# Shaping a nanobody against a DUF7793 protein

The target is a DUF7793 domain-containing protein from Cytophagales, possibly represented here by just one domain. The site is a largely hydrophobic surface of helices and neighboring strands and loops, with a few charged residues.

Target sequence: MANFEKNPNIRSTEHLELFVEGGILHCIYKEVDMVDLEYAQACVSERLAFIDGKAYPSLFDITRIKQSTKEARDFMANEGNDLVSASAILIGSPMLKMTANFYIMVNKPKNPTRMFTDRKSALEWLSQFSA

Starting nanobody: QVQLVESGGGLVQAGGSLRLSCAASGAGANLKFTTWFRQAPGKEREFVAAVSSSGGATTYLPSVKGRFTISRDNAKNTVYLQMSSLKPEDTAVYYCGGVNDPASLFGFGYDYWGQGTQVTVSS

Numbering runs sequentially along each chain, without an antibody scheme. All structures were computed, and every verdict on binding is a prediction from those models, not a measurement.

Initially, the nanobody's framework lay against target Met95, Met98 and Thr99, while CDR1 and CDR2 gathered around target Phe102. CDR3 supplied several aromatic contacts and salt bridges to target Lys70 and Arg73. In each round, a script mutated the best design so far, called the parent.

## Round 1: K32V and T35I

This CDR1 pair was predicted to be harmless, scoring about level with the parent. Val32 reached target Tyr103, where lysine had made no steady contact, and Ile35 firmed up a faint contact with target Thr99. Meanwhile, the binder's Phe108 moved from target Thr99 and Ala100 to Ile62, Ile65 and Ser68. Gains and losses may have canceled, and the parent stayed.

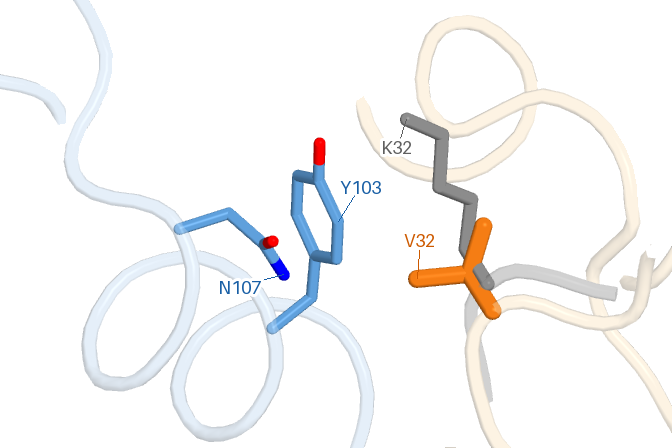
K32V near target Tyr103 and Asn107, with the old side chain in gray, the new one in orange and target residues in blue. Only one of the repeated predictions is pictured each time, with dashes for its possible hydrogen bonds; the description keeps to bonds found in a majority of the models.

## Round 2: Y110I

The calculation favored Y110I in CDR3, and it became the parent. Tyrosine had packed against target Leu96 and Thr99 and hydrogen-bonded to the latter, whereas isoleucine only grazed them. The binder's Thr35 did settle against Thr99. Removing the ring may have eased crowding, but the contacts alone do not explain the gain.

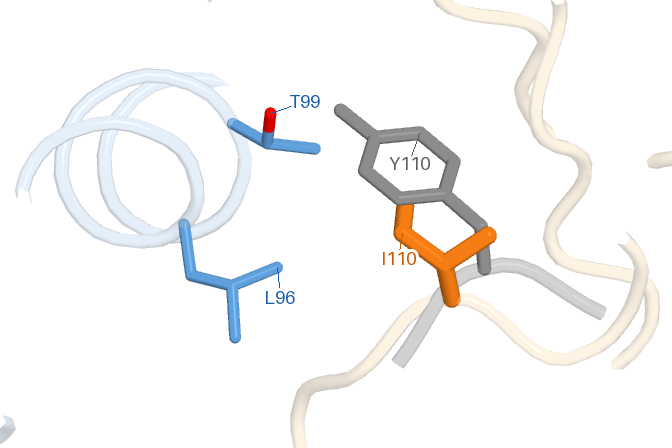
Y110I beside target Leu96 and Thr99.

## Round 3: T35Y, T59M and P102M

Together, these mutations had a neutral predicted effect. In CDR1, Tyr35 added a hydrogen bond to the backbone of target Thr99 and packing against Phe102. In CDR2, Met59 kept threonine's contact with target Phe102 and reached Met105. In CDR3, Met102 packed against target Tyr103, which proline had only brushed, and hydrogen-bonded to it through the backbone. The extra contacts brought no advantage, so none of the mutations was kept.

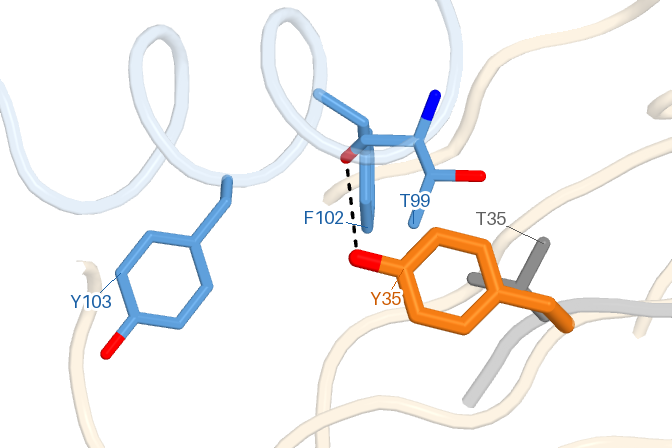
T35Y with target Thr99, Phe102 and Tyr103.

## Round 4: S104A

S104A scored about the same as the parent and was set aside. This CDR3 serine had lightly touched target Arg73 and Asp74, and alanine was similarly loose against Ala77. The hydroxyl apparently contributed little in this design.

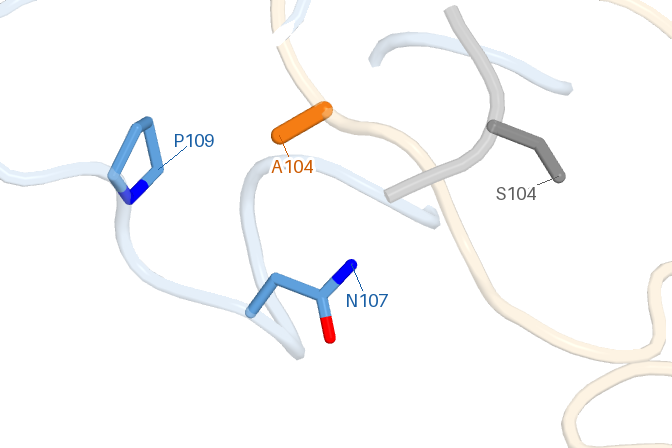
S104A near target Asn107 and Pro109, with the old binder laid onto the new pose.

## Round 5: A50Y, T58N and L105E

The predicted effect was strongly negative, and the trio was discarded. No reliable binding arrangement emerged. In the parent, CDR2's Ala50 had rested against target Phe102, with Thr58 at its fringe, and CDR3's Leu105 had skimmed target Met76, Ala77, Ile89 and Met115. A bulky ring at 50 or a charge near those nonpolar residues could be responsible, but neither was tested alone.

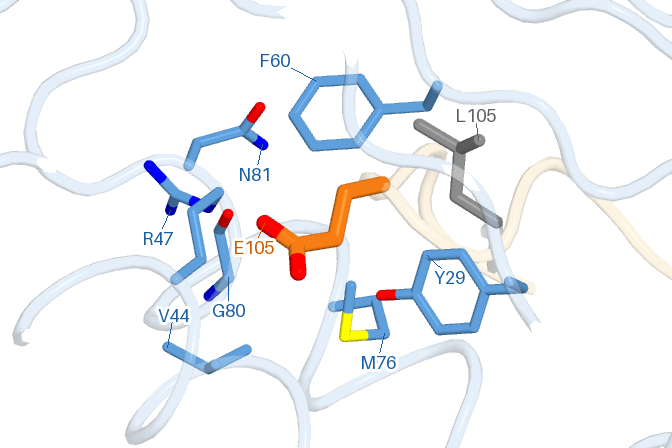
L105E, laid onto the earlier design's pose, among target Tyr29, Phe60, Met76 and their neighbors.

## Round 6: P102L, F106G and G107N

These CDR3 mutations were disfavored by the calculation and dropped. Leu102 tightened a contact with target Tyr103, and Asn107 brushed Lys66 where glycine had brushed Arg73. Phe106, however, had nestled among target Tyr29, Val35, Ile62, Ile65 and Met76, and glycine retained only a trace of the Ile62 contact. Emptying that hydrophobic patch is a plausible cause, though binder Asp111 also lost a salt bridge to target Arg73.

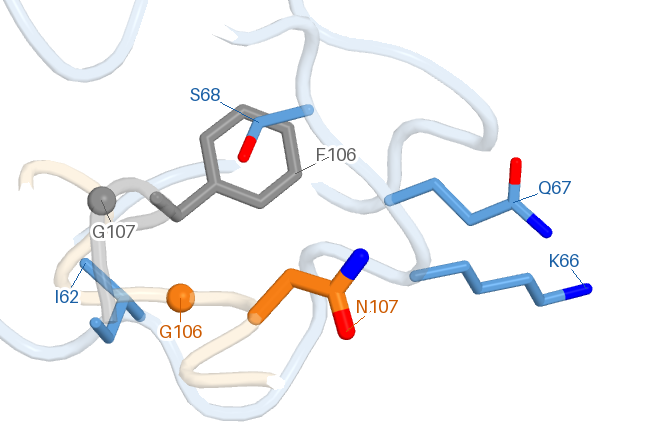
F106G and G107N near target Ile62, Lys66, Gln67 and Ser68, with the old binder laid onto the new pose.

## Round 7: F108M

F108M in CDR3 scored below the parent, which stayed. Methionine met the same target residues as phenylalanine (Thr99, Ala100 and Tyr103), while binder Thr35 lost its packing on Thr99. A flat, rigid ring may fill this space better than a flexible chain.

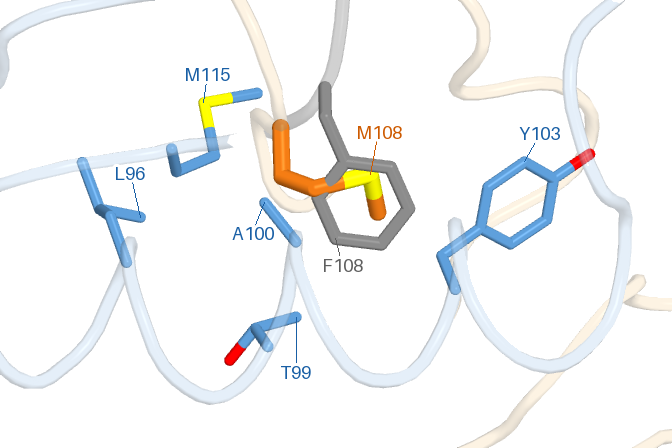
F108M among target Leu96, Thr99, Ala100, Tyr103 and Met115.

## Round 8: V99K and A103F

This CDR3 pair was predicted to be helpful, and both were carried forward. Lys99 packed against target Tyr103, where valine had had no stable partner. Ala103 had made a backbone hydrogen bond to that tyrosine, but Phe103 instead reached target Ile89, Ile104, Thr113 and Met115.

The surrounding loop shifted too. Binder Asp101 gained a salt bridge to target Arg73 and escaped the like charge of Asp74, Leu105 reached target Tyr29, and binder Phe108 left target Thr99 and Tyr103. Burying the new ring is an appealing explanation, although the two mutations cannot be separated.

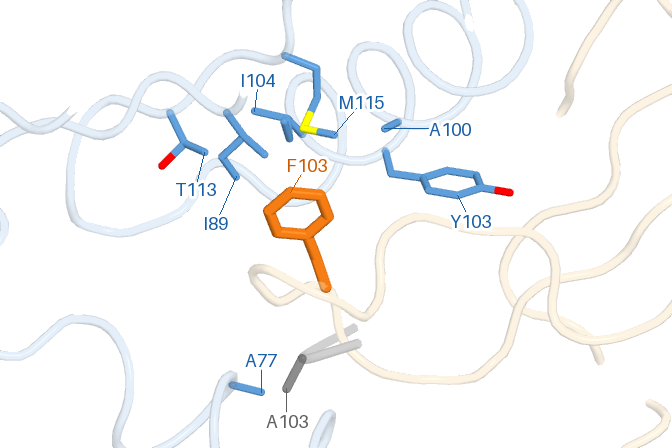
A103F with target Ile89, Ile104, Thr113, Met115 and nearby residues.

## Round 9: A57W and G109V

The calculation strongly disfavored this pair, and neither was kept. In CDR2, Trp57 extended alanine's contact with target Phe102 to Met105 and Val106. In CDR3, Val109 met target Arg73, whereas glycine had lain loosely by Leu96 and Tyr103. Binder Phe33, Phe106 and Phe108 each lost a contact, suggesting that added bulk at one or both positions disturbed the fit.

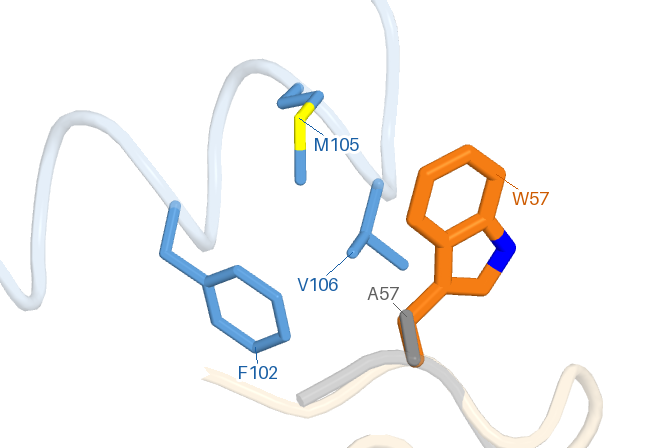
A57W beside target Phe102, Met105 and Val106.

## Round 10: F108M

Tried on the newer parent, F108M again had a negative predicted effect and was rejected. Phe108 now sat among target Ile62, Ile91, Leu96 and Met115. Methionine kept only Met115, contacting Ile89 and Ala100 instead. Its showing in two different settings suggests that hydrophobicity alone is not enough here.

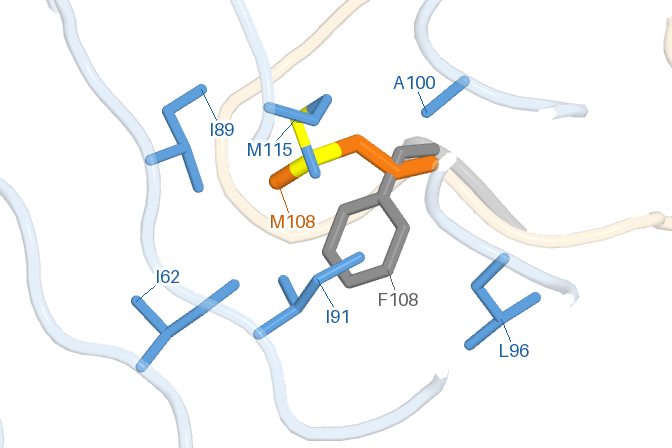
F108M among target Ile62, Ile89, Ile91, Leu96, Ala100 and Met115.

## Round 11: P102W

P102W was predicted to be harmful and was not retained. The CDR3 proline had rested on target Ala77, while tryptophan lay against Asn107, and the adjacent binder Phe103 lost target Thr113. The compact proline may help position that ring.

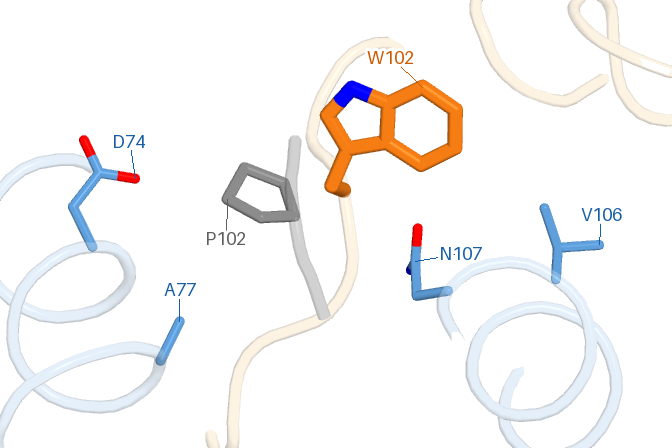
P102W with target Asp74, Ala77, Val106 and Asn107.

## Round 12: G55N

The predicted effect of G55N in CDR2 was neutral, leaving the parent in place. Glycine had made no lasting contact, and asparagine just reached target Val106, while binder Ser52 picked up target Phe102. This peripheral position seemed to tolerate a small polar side chain.

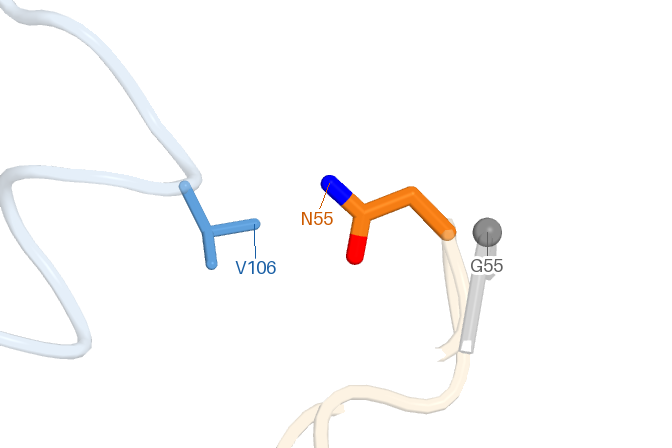
G55N near target Val106.

## Round 13: G28N, G55N and F108Y

This combination scored above the parent and replaced it. Position 28 in CDR1 made no steady target contact before or after, and Asn55 behaved as in round 12. Tyr108 preserved the ring's packing against target Ile62, Ile91, Leu96 and Met115. Since G55N alone had been neutral, the gain may involve G28N, F108Y or the combination, but the contacts offer no clear reason.

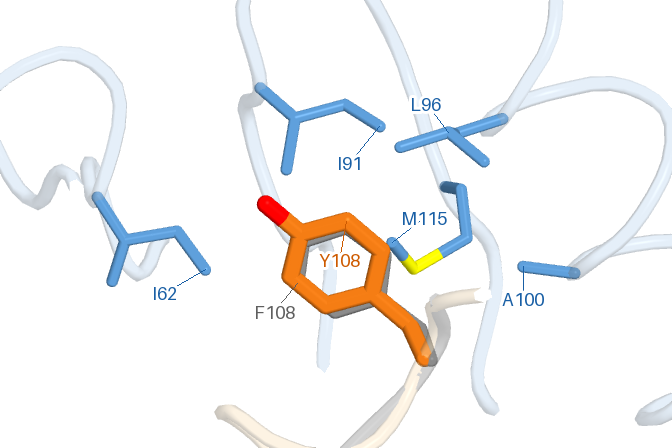
F108Y among target Ile62, Ile91, Leu96, Ala100 and Met115.

## Round 14: L105F and Y108F

These CDR3 mutations were predicted to be very harmful, so the parent stood. Phe105 touched the same target residues as leucine: Tyr29, Phe60, Ile62, Met76 and Ile89. Phe108 kept tyrosine's partners and added Ala100. Elsewhere, binder Pro102 lost target Ala77 and binder Phe103 lost Ile89. A ring at 105 may have crowded the loop, though removing the hydroxyl at 108 could also have mattered.

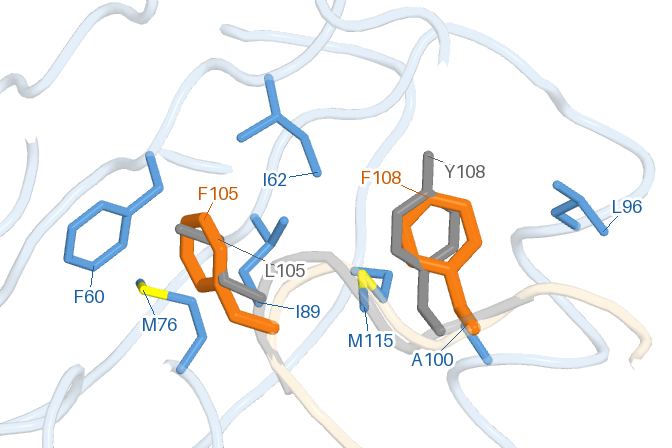
L105F and Y108F with target Phe60, Ile62, Met76, Ile89, Leu96, Ala100 and Met115.

## Round 15: D101V

D101V was disfavored by the calculation and left behind. The CDR3 aspartate had formed salt bridges with target Lys70 and Arg73, whereas valine made only slight contact with Arg73. Losing the negative charge beside this basic pair probably accounts for the decline.

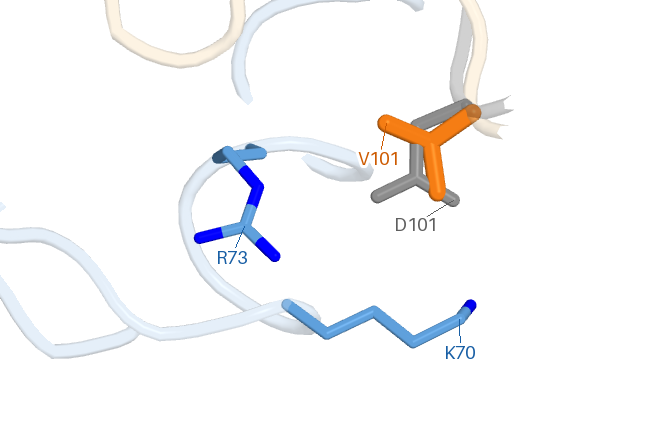
D101V beside target Lys70 and Arg73.

## Round 16: G107Y

G107Y in CDR3 scored below the parent and was dropped. Tyrosine packed against target Arg73, which glycine had scarcely touched, and its neighbors gained contacts too. Yet binder Phe33 lost target Asn107, and Pro102 lost target Ala77. The loop may need glycine's small size or backbone freedom here.

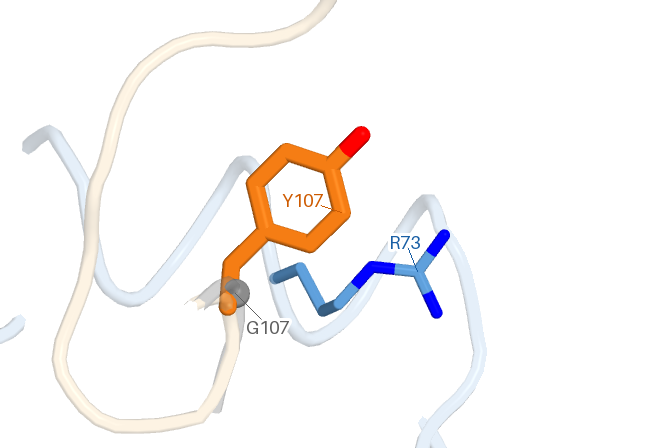
G107Y beside target Arg73.

## Round 17: S52W

For S52W in CDR2, the predicted effect was sharply negative, and the parent remained. Serine had fitted against target Phe102 and Val106. Tryptophan left Phe102 and covered Tyr103, Val106 and Asn107, while binder Phe33 lost the last two. Binder Asp101 also came close to the like charge of target Asp74. The large ring seems to have displaced a useful neighbor.

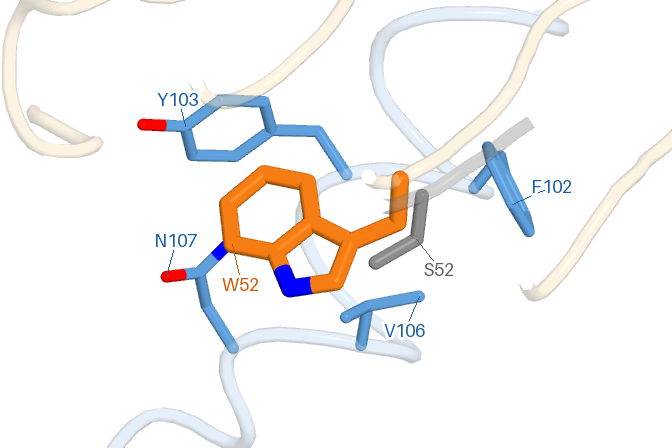
S52W with target Phe102, Tyr103, Val106 and Asn107.

## Round 18: Y108N

The calculation disfavored Y108N in CDR3, and it was not adopted. Of tyrosine's target partners, asparagine held on to Met115 but lost Ile62, Ile91 and Leu96. A short polar side chain probably cannot fill this hydrophobic space.

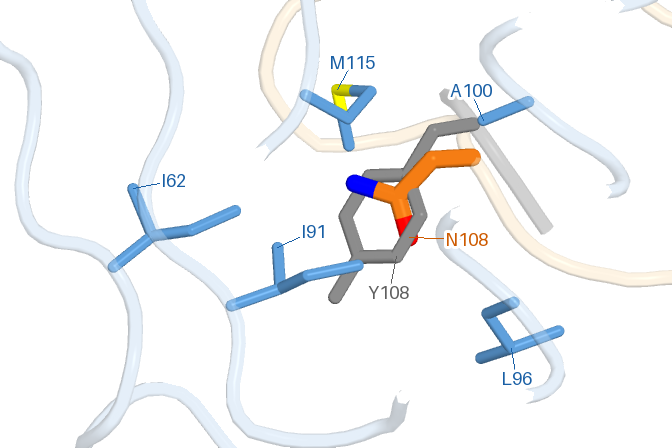
Y108N among target Ile62, Ile91, Leu96, Ala100 and Met115.

## The final design

The best design came from round 13 and carried G28N, G55N, V99K, A103F, F108Y and Y110I. It scored far above the starting nanobody, with a confidently modeled interface.

Final nanobody: QVQLVESGGGLVQAGGSLRLSCAASGANANLKFTTWFRQAPGKEREFVAAVSSSNGATTYLPSVKGRFTISRDNAKNTVYLQMSSLKPEDTAVYYCGGKNDPFSLFGYGIDYWGQGTQVTVSS

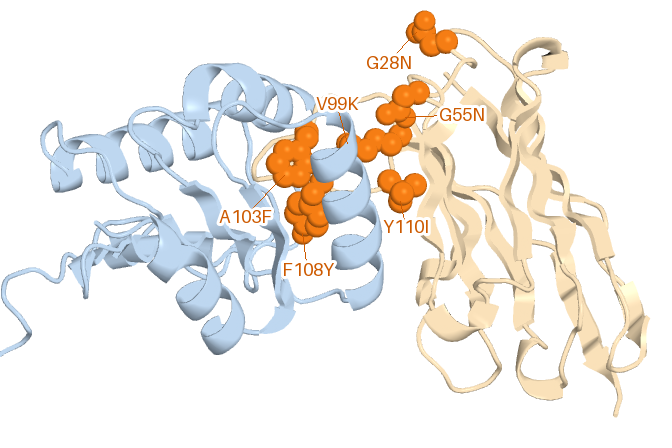
The final complex, with the target in pale blue, the binder in pale orange and side chains that differ from the start as orange spheres.

## What this target wants

The predictions favor a CDR3 that spreads hydrophobic side chains across the site: Phe103 against target Ile89, Ile104 and Met115, Leu105 against Phe60 and Met76, and Phe106 against Tyr29, Val35 and Ile65. Binder position 108 appears to need an aromatic ring beside target Ile62, Ile91 and Leu96, with tyrosine in the best design. An acidic residue at binder position 101 suits target Lys70 and Arg73.

Along the neighboring helix, the models favor binder Phe33 and Lys99 against target Tyr103, with small CDR2 residues around target Phe102. Framework Phe37, Arg45, Phe47 and Trp113 cover the region around target Met95, though they were never varied. Isoleucine was preferred to tyrosine at binder position 110.

The calculations argue against large aromatics at binder positions 52, 102 and 107, methionine or asparagine at 108, and removing the charge at 101. Bulk at 50, 57 or 109, glutamate or phenylalanine at 105, and glycine at 106 are also suspect, although each was tested only alongside other mutations. Added contacts alone were a poor guide, especially when they came at a neighbor's expense.